The target is a bacterial cupin domain-containing protein.

Target sequence: MPSKVYKARYEDLPRQLRYGGAFGESAVVMDGAILKFAWGKPVPVAMTGRAAEAGKPDVHPWDQLMLMLKGKVEVTLGENGDLGTWEVAAGEFIYIPSNVPHIGRTLGDEEAVGVEIFAPVREDYLDMAEHQLAYERGEAPAPSGPRDMPVKAAEAVPAAE

Starting binder sequence: MEENLSLREQLRAIRRFLRRNGPRYLSPRQRRRLRRQYRRLRRLVNSPRGRYSYRYLRRRVQRLIARIRYLVRRYRNRREYYDNGVYRPFR

The predicted pose of the binder on its target:
Amino acid sequence: MPSKVYKARYEDLPRQLRYGGAFGESAVVMDGAILKFAWGKPVPVAMTGRAAEAGKPDVHPWDQLMLMLKGKVEVTLGENGDLGTWEVAAGEFIYIPSNVPHIGRTLGDEEAVGVEIFAPVREDYLDMAEHQLAYERGEAPAPSGPRDMPVKAAEAVPAAE
Amino acid sequence: MEENLSLREQLRAIRRFLRRNGPRYLSPRQRRRLRRQYRRLRRLVNSPRGRYSYRYLRRRVQRLIARIRYLVRRYRNRREYYDNGVYRPFR
Repeated sequence: MPSKVYKARYEDLPRQLRYGGAFGESAVVMDGAILKFAWGKPVPVAMTGRAAEAGKPDVHPWDQLMLMLKGKVEVTLGENGDLGTWEVAAGEFIYIPSNVPHIGRTLGDEEAVGVEIFAPVREDYLDMAEHQLAYERGEAPAPSGPRDMPVKAAEAVPAAE
Repeated sequence: MEENLSLREQLRAIRRFLRRNGPRYLSPRQRRRLRRQYRRLRRLVNSPRGRYSYRYLRRRVQRLIARIRYLVRRYRNRREYYDNGVYRPFR
């Protein structure tokens, strides 16, 4: 369980790139949830995979909330899209309960950026949080520190573990 | 799910799976996290009577089983799931 303060600009987080750089992801983890930042470029339909597989939704046993920071995505819900199609633009979110089939894609000509919150922690996403976990182990520095240390707060606070 | 298995029996099955089969299908990091979740859940199940409803505890145990099964399935199908040329953003 992460126990140290961790502050960063999400644009500066190390990303795992997929599909020749068309999709990027990074994560931070806390007790009970993992937050996956995602950068999805618009891609030609031909690059979205084989036609039969492009329409297959994802299903998983985690609750998920997708909050869009930039751009917009289309999210189709249900095994055959029978729960409807939603547009989620910057400043909006959609909550997708566990085991609800869903498929998303970037809309428009701009990169979409969002954060997907999964609860409980998705263990298969922990490698994307290695930057934070390495810091937690003392193997990497923090991305940023506190702005001010009036009265030498380090003297009043035990050494970080 | 088997109606007649107690929550404790299901927890023992989870523990045995993680110990015996876990290294084959799960990374060390995943196993450490899943063992921690197992221990936390075992403590809840062993809590004094009435602190947690049976329905709540049963749901938690079943969800842990479902997550382990999903992770094992992803590992077994990893070629199809990772880097097979299919663009699958926002999963």

All structures and outcomes here are model predictions, not experimental measurements.

## Round 1

Binder Arg29, in helix 2, packs against target Leu126 and Leu133 and forms salt bridges with Asp127 and Glu130, near the like-charged Arg137. Binder Ala66, in helix 3, touches target Pro61. What follows from p.Arg29Tyr with p.Ala66Asn?

Prediction: Binding is computed to be far weaker, with no reliable pose. Lost charge pairing or crowding at Pro61 could be responsible.

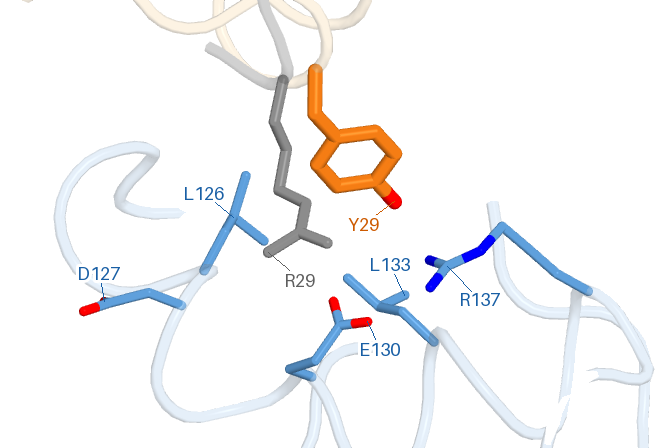
Binder p.Arg29Tyr near target Leu126, Asp127 and Glu130, with the old side chain gray, the new one orange and target residues blue. In every panel, a dashed line is a polar contact in that particular model; the discussion ignores those that don't recur across predictions.

## Round 2

Leu71, in the binder's helix 3, rests against target Trp62, Glu123 and Asp124. How does p.Leu71Thr fare?

Prediction: It ranks far worse, and the model cannot place it confidently. Smaller, polar threonine probably covers Trp62 poorly and suits a helix less well.

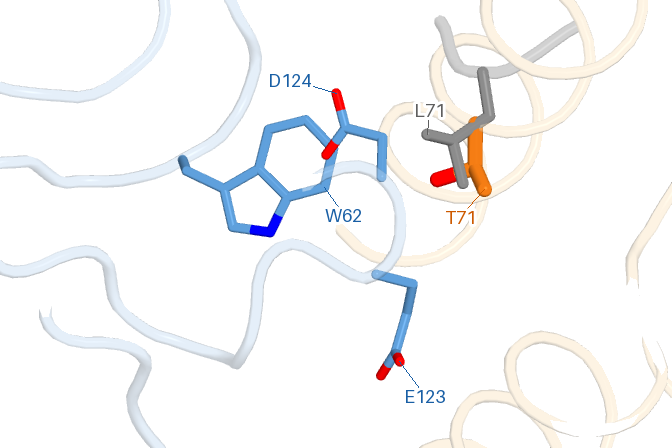
Binder p.Leu71Thr beside target Trp62, Glu123 and Asp124.

## Round 3

Binder Arg67, also in helix 3, lies against target Pro61, Trp62 and Pro120. What does p.Arg67Phe do?

Prediction: The variant is expected to be a much weaker binder, and its placement is uncertain. A rigid ring may not fit where flexible, charged arginine does.

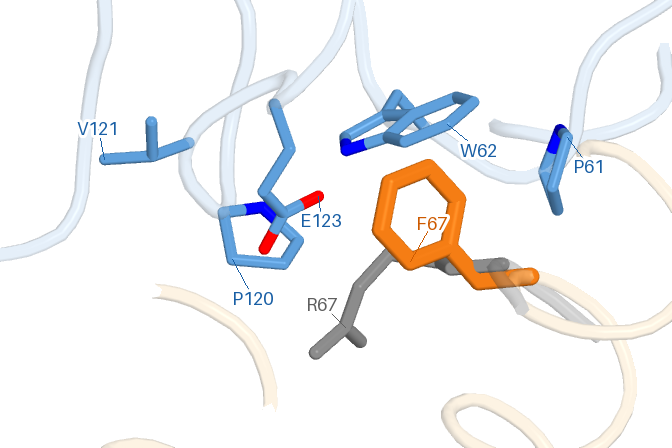
Binder p.Arg67Phe, overlaid on the earlier pose, near target Pro61, Trp62 and Pro120.

## Round 4

Binder Tyr70, in helix 3, contacts target His60, Pro61 and Trp62 and hydrogen-bonds to Arg122. In the binder's tail, the Val86 backbone bonds to target Tyr19. What happens with p.Tyr70Phe and p.Val86Ala?

Prediction: The pair is computed to be very unfavorable, leaving no dependable pose. Phenylalanine lacks the hydroxyl for bonding to Arg122, a plausible cause, though alanine may contribute.

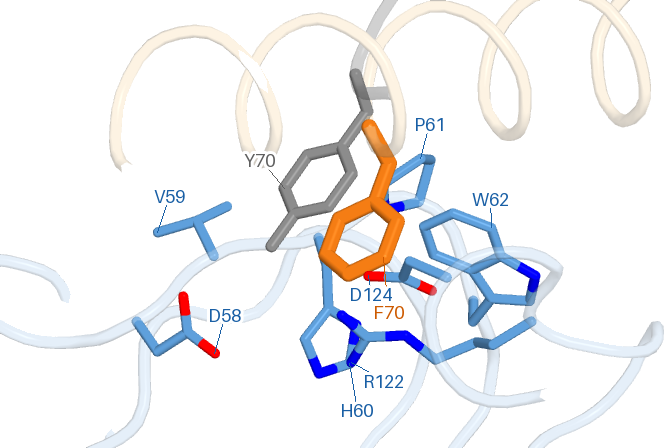
Binder p.Tyr70Phe, overlaid on the earlier pose, near target His60, Trp62 and Arg122.

## Round 5

Pro89, in the binder's tail, sits against target Phe23. What is the effect of p.Pro89Lys?

Prediction: Predicted binding is far weaker, with no trustworthy pose. Proline likely stiffens the tail and offers Phe23 a better surface than charged lysine.

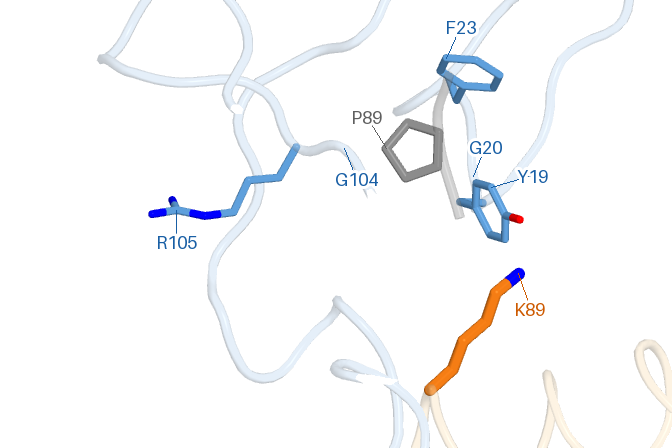
Binder p.Pro89Lys, overlaid on the earlier pose, near target Tyr19 and Phe23.

## Round 6

The starting sequence remains the best design so far, with Arg29 on the target's helix around Leu126 and Leu71 on target Trp62. How does p.Arg29Tyr with p.Leu71Ile compare?

Prediction: It ranks worse. Isoleucine keeps leucine's contacts, while tyrosine loses the salt bridges and only grazes Leu126. That suggests a poor fit at position 29, although neither mutation is tested alone.

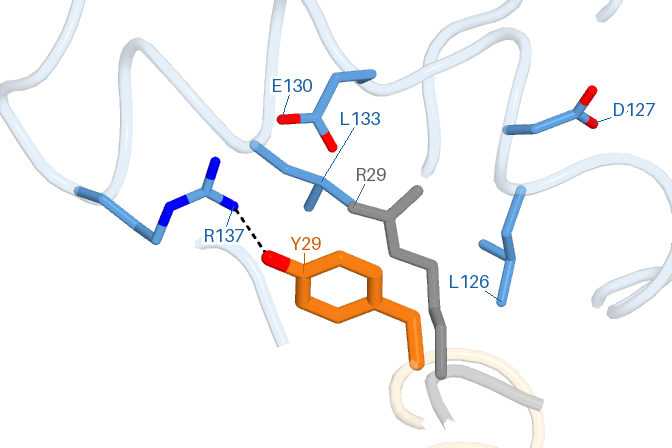
Binder p.Arg29Tyr beside target Leu126, Asp127, Glu130 and Leu133.

## Round 7

Asn84, in the binder's tail, has no lasting contact with the target. What comes of p.Asn84Glu?

Prediction: The variant is predicted to bind more tightly and becomes the best design so far. Glu84 packs against target Tyr19 and hydrogen-bonds to its backbone, while binder Val86 loses its bond to that residue. The longer side chain probably anchors the tail, and its charge suits nearby target Arg18.

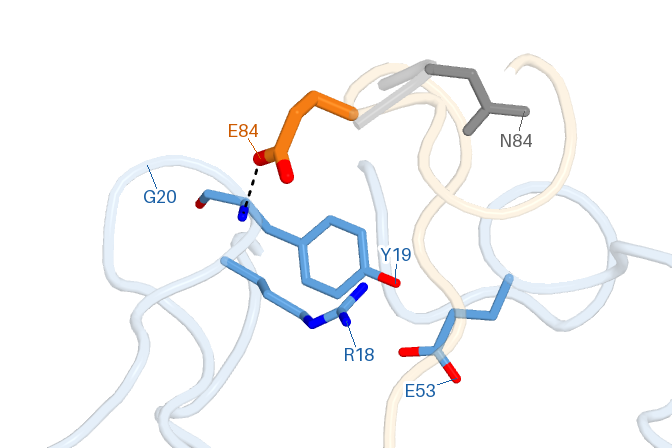
Binder p.Asn84Glu beside target Arg18 and Tyr19.

## Round 8

Binder Arg33, in helix 2, touches target Val121, Glu123 and Leu126, while binder Gly50, in a loop, makes no steady contact. How do p.Arg33Tyr and p.Gly50Thr perform?

Prediction: Together they rank better, and both are kept. Tyr33 retains those contacts and adds target Met1, so its ring plausibly suits this largely nonpolar patch. Thr50 stays off the interface, but an indirect effect remains possible.

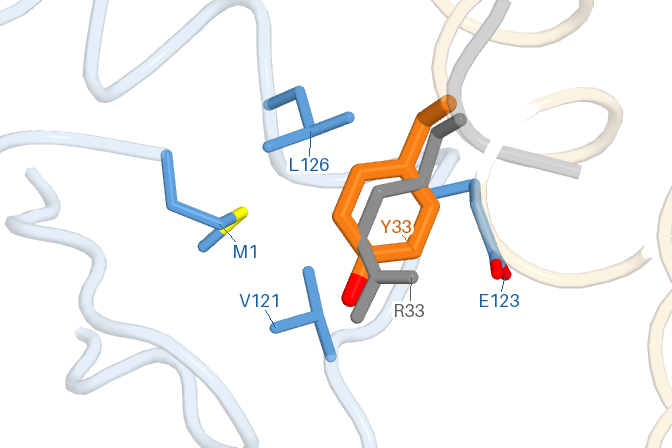
Binder p.Arg33Tyr among target Met1, Val121, Glu123 and Leu126.

## Round 9

Binder Arg29 still pairs with target Asp127 and Glu130 near Arg137. Binder Arg74, in helix 3, pairs with target Asp124 near Arg122. What results from p.Arg29Leu with p.Arg74Leu?

Prediction: Predicted binding is stronger, and both mutations carry forward. Leu29 packs against target Leu126 and Leu133, Leu74 touches Asp124, and binder Tyr81 gains a hydrogen bond to target Arg122. Relief of repulsion from the target's arginines may outweigh the lost salt bridges. Unlike tyrosine, leucine at 29 also preserves the nonpolar packing.

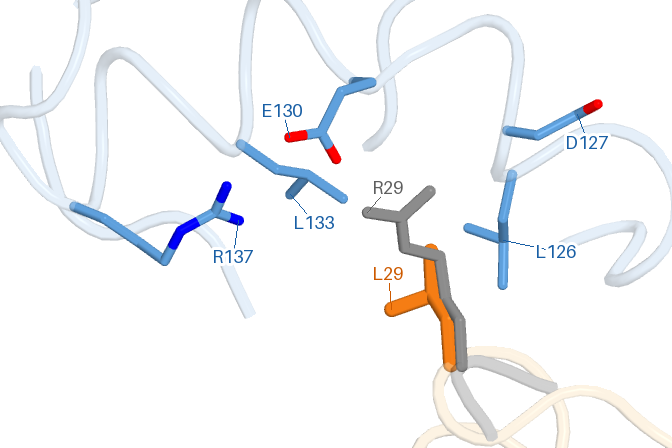
Binder p.Arg29Leu near target Leu126, Leu133 and Arg137.

## Round 10

Binder Tyr33 now covers target Met1, Val121 and Leu126, while Tyr82, in helix 3, just brushes target Arg18. Where do p.Tyr33Leu and p.Tyr82Met lead?

Prediction: This design is expected to be a far weaker binder. Leu33 misses Val121, Met82 has no stable contact, and binder Leu29 loses target Leu133. Leucine may be too small at 33, though either mutation could matter.

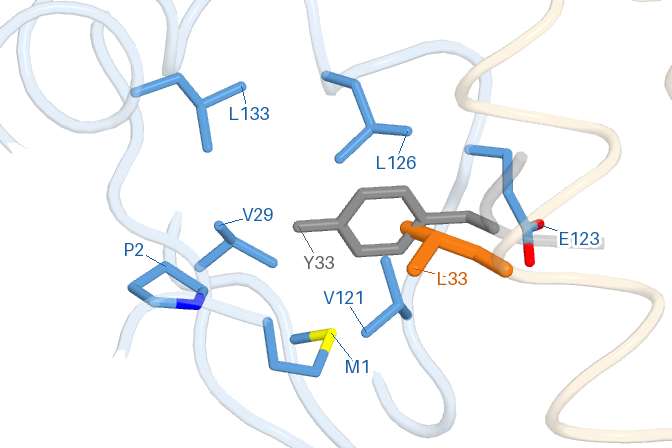
Binder p.Tyr33Leu near target Met1, Val121 and Leu126.

## Round 11

Binder Tyr82 makes only glancing contact with target Arg18. What does p.Tyr82Phe do on its own?

Prediction: It ranks about the same and is not adopted. Phenylalanine meets Arg18 just as lightly, suggesting that the hydroxyl contributes little.

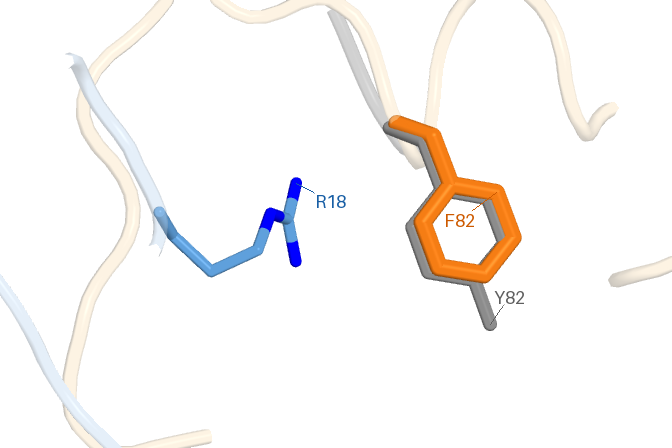
Binder p.Tyr82Phe beside target Arg18.

## Round 12

Phe90, in the binder's tail, occupies a pocket lined by target residues including Phe23, Ala38, Met66, Val73 and Glu116. How does p.Phe90Trp fare?

Prediction: Predicted binding is essentially unchanged, so Phe90 stays. Tryptophan reaches target Met68 and Ala112 and hydrogen-bonds to Thr106, but loses Glu116. The pocket seems to accept either ring.

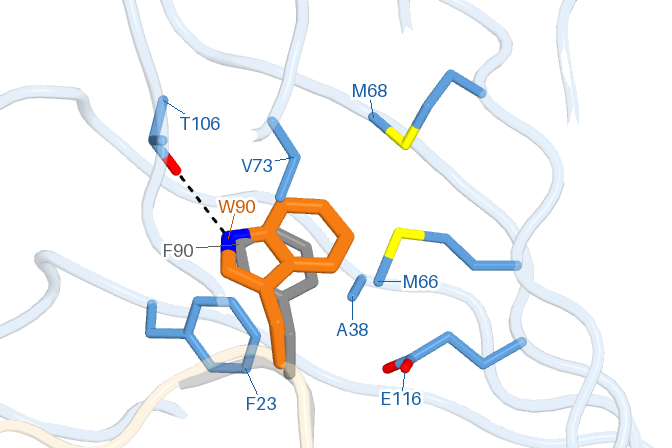
Binder p.Phe90Trp among target Phe23, Met66, Met68 and Thr106.

## Round 13

Binder Gln30, in helix 2, touches target Glu123, and Tyr87, in the tail, contacts target Tyr19 and Val43. What follows from p.Gln30Leu with p.Tyr87Ile?

Prediction: The combination ranks far worse. Both keep their partners, and Ile87 adds backbone bonds to target Met47 and Gly49. However, binder Tyr81 loses target Arg122, and binder Glu84 loses the salt bridge it now makes with target Arg18. A shifted tail may explain the drop.

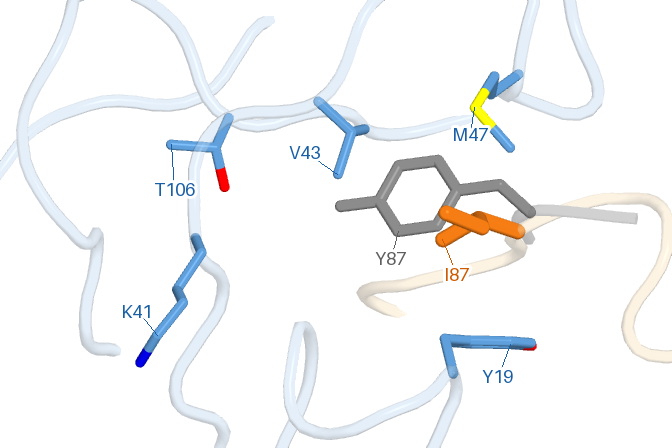
Binder p.Tyr87Ile near target Tyr19, Val43 and Met47.

## Round 14

Binder Glu80, in helix 3, forms a salt bridge with target Lys56, while Val86 skims target Tyr19 and Arg50. What happens with p.Glu80Arg and p.Val86Leu?

Prediction: The design is predicted to bind more weakly. Arg80 pairs with target Glu53 instead, and Leu86 touches it too. These gains apparently fail to offset the loss of the binder's Tyr81 and Glu84 links to target Arg122 and Arg18.

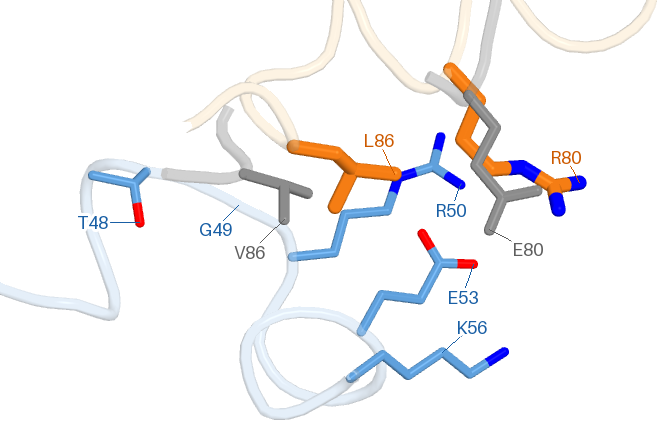
Binder p.Glu80Arg and p.Val86Leu near target Arg50, Glu53 and Lys56.

## Round 15

Binder Val86 lies at the fringe of target Tyr19 and Arg50. What does p.Val86Leu do alone?

Prediction: It is computed to be unfavorable. Leucine moves onto target Gly55, and the same links to Arg122 and Arg18 disappear. The larger side chain probably displaces the tail, which could also account for the previous round.

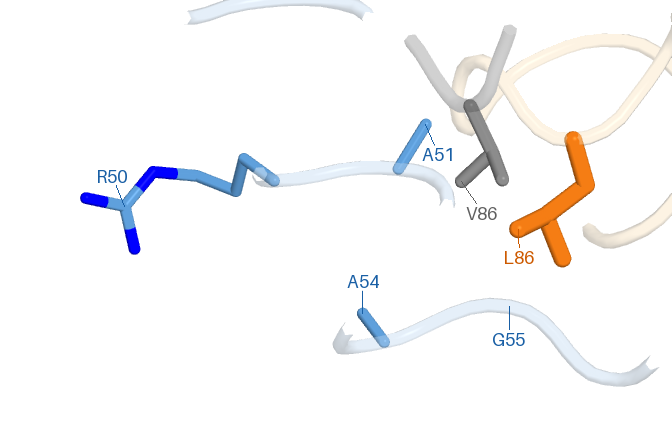
Binder p.Val86Leu near target Arg50 and Gly55.

## Round 16

Binder Leu34, in helix 2, touches target Glu123, and Tyr81, in helix 3, hydrogen-bonds to target Arg122. How do p.Leu34Val and p.Tyr81Glu compare?

Prediction: Predicted binding is weaker. Val34 keeps its contact, but Glu81 finds no steady partner, perhaps being too short to reach Arg122. Salt bridges from binder Arg67 to target Glu123 and from binder Glu84 to target Arg18 also vanish.

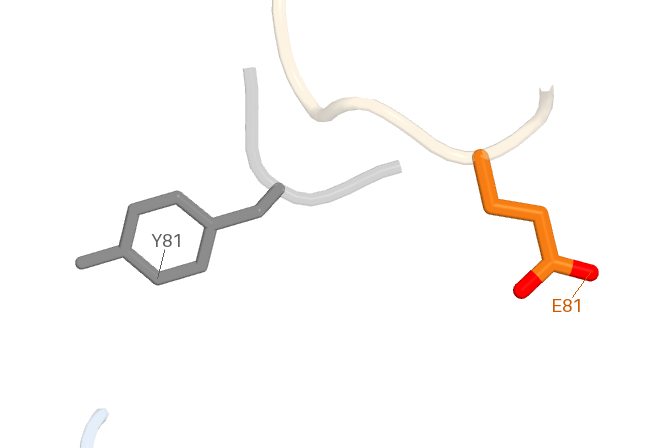
Binder p.Tyr81Glu, with the old binder overlaid on the new pose and no target residue close enough to draw.

## Round 17

Binder Tyr70 lies along target His60, Pro61 and Trp62 and bonds to Arg122, while Val86 lightly meets target Tyr19 and Arg50. What comes of p.Tyr70Leu with p.Val86Phe?

Prediction: The variant ranks far worse. Leu70 keeps the packing but loses the hydrogen bond. Phe86 rests against Arg50 and bonds through its backbone to Tyr19, yet binder Glu84 leaves target Arg18. Both the missing hydroxyl and the bulk at 86 may hurt.

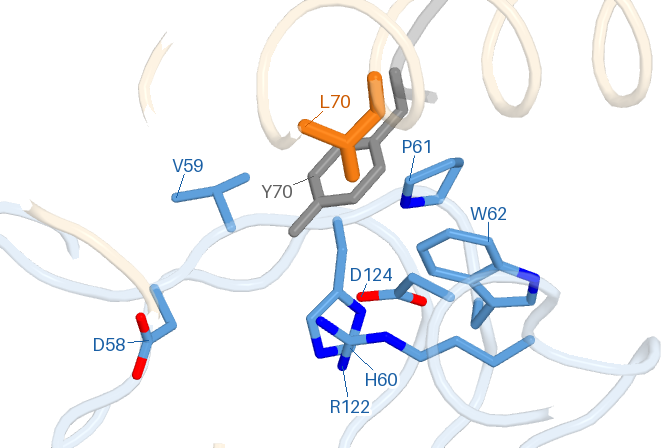
Binder p.Tyr70Leu near target His60, Trp62 and Arg122.

## Round 18

Binder Tyr70 spans target His60, Pro61, Trp62 and Arg122. The binder's terminal Arg91 touches target Asp58 and makes backbone hydrogen bonds to His60, His102 and Arg122. What results from p.Tyr70Met with p.Arg91Gln?

Prediction: The pair is predicted to bind far more weakly. Met70 loses His60, and binder positions 70, 81 and 91 all stop bonding to target Arg122, a likely cause. Every Tyr70 replacement ranks far worse, though each comes with a second mutation.

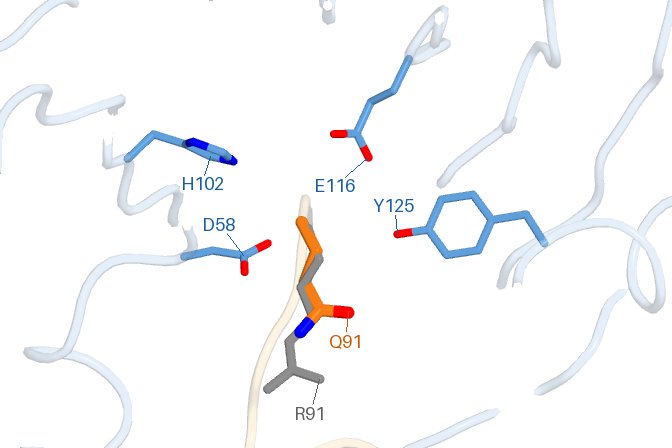
Binder p.Arg91Gln near target Asp58 and His102.

## What this target wants

The best design overall comes from round 9 and carries p.Arg29Leu, p.Arg33Tyr, p.Gly50Thr, p.Arg74Leu and p.Asn84Glu. It ranks far better than the start, with a confidently predicted interface.

Final binder sequence: MEENLSLREQLRAIRRFLRRNGPRYLSPLQRRYLRRQYRRLRRLVNSPRTRYSYRYLRRRVQRLIARIRYLVRLYRNRREYYDEGVYRPFR

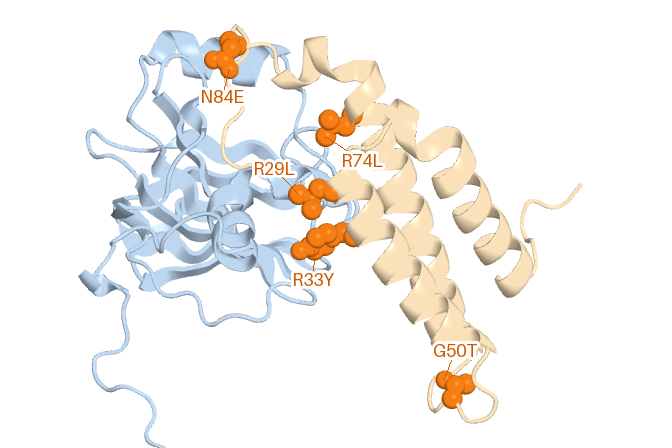
The final complex, with the target pale blue, the binder pale orange and side chains that differ from the start as orange spheres.

On the binder's helix 2, the predictions favor leucine at 29 and tyrosine at 33 against the nonpolar patch around target Leu126. On helix 3, they favor Arg67, Tyr70 and Leu71 around target Trp62, with an uncharged leucine at 74. Tyr70, Tyr81 and the Arg91 backbone supply hydrogen bonds to target Arg122.

In the binder's tail, they favor glutamate at 84 for target Arg18 and Tyr19, valine at 86, proline at 89 and either phenylalanine or tryptophan in the pocket at 90.

They argue against phenylalanine at 67, threonine at 71, lysine at 89, leucine at 86 and, less directly, tyrosine at 29 or replacing Tyr70. New contacts do not appear to pay when they cost the links to target Arg18 and Arg122.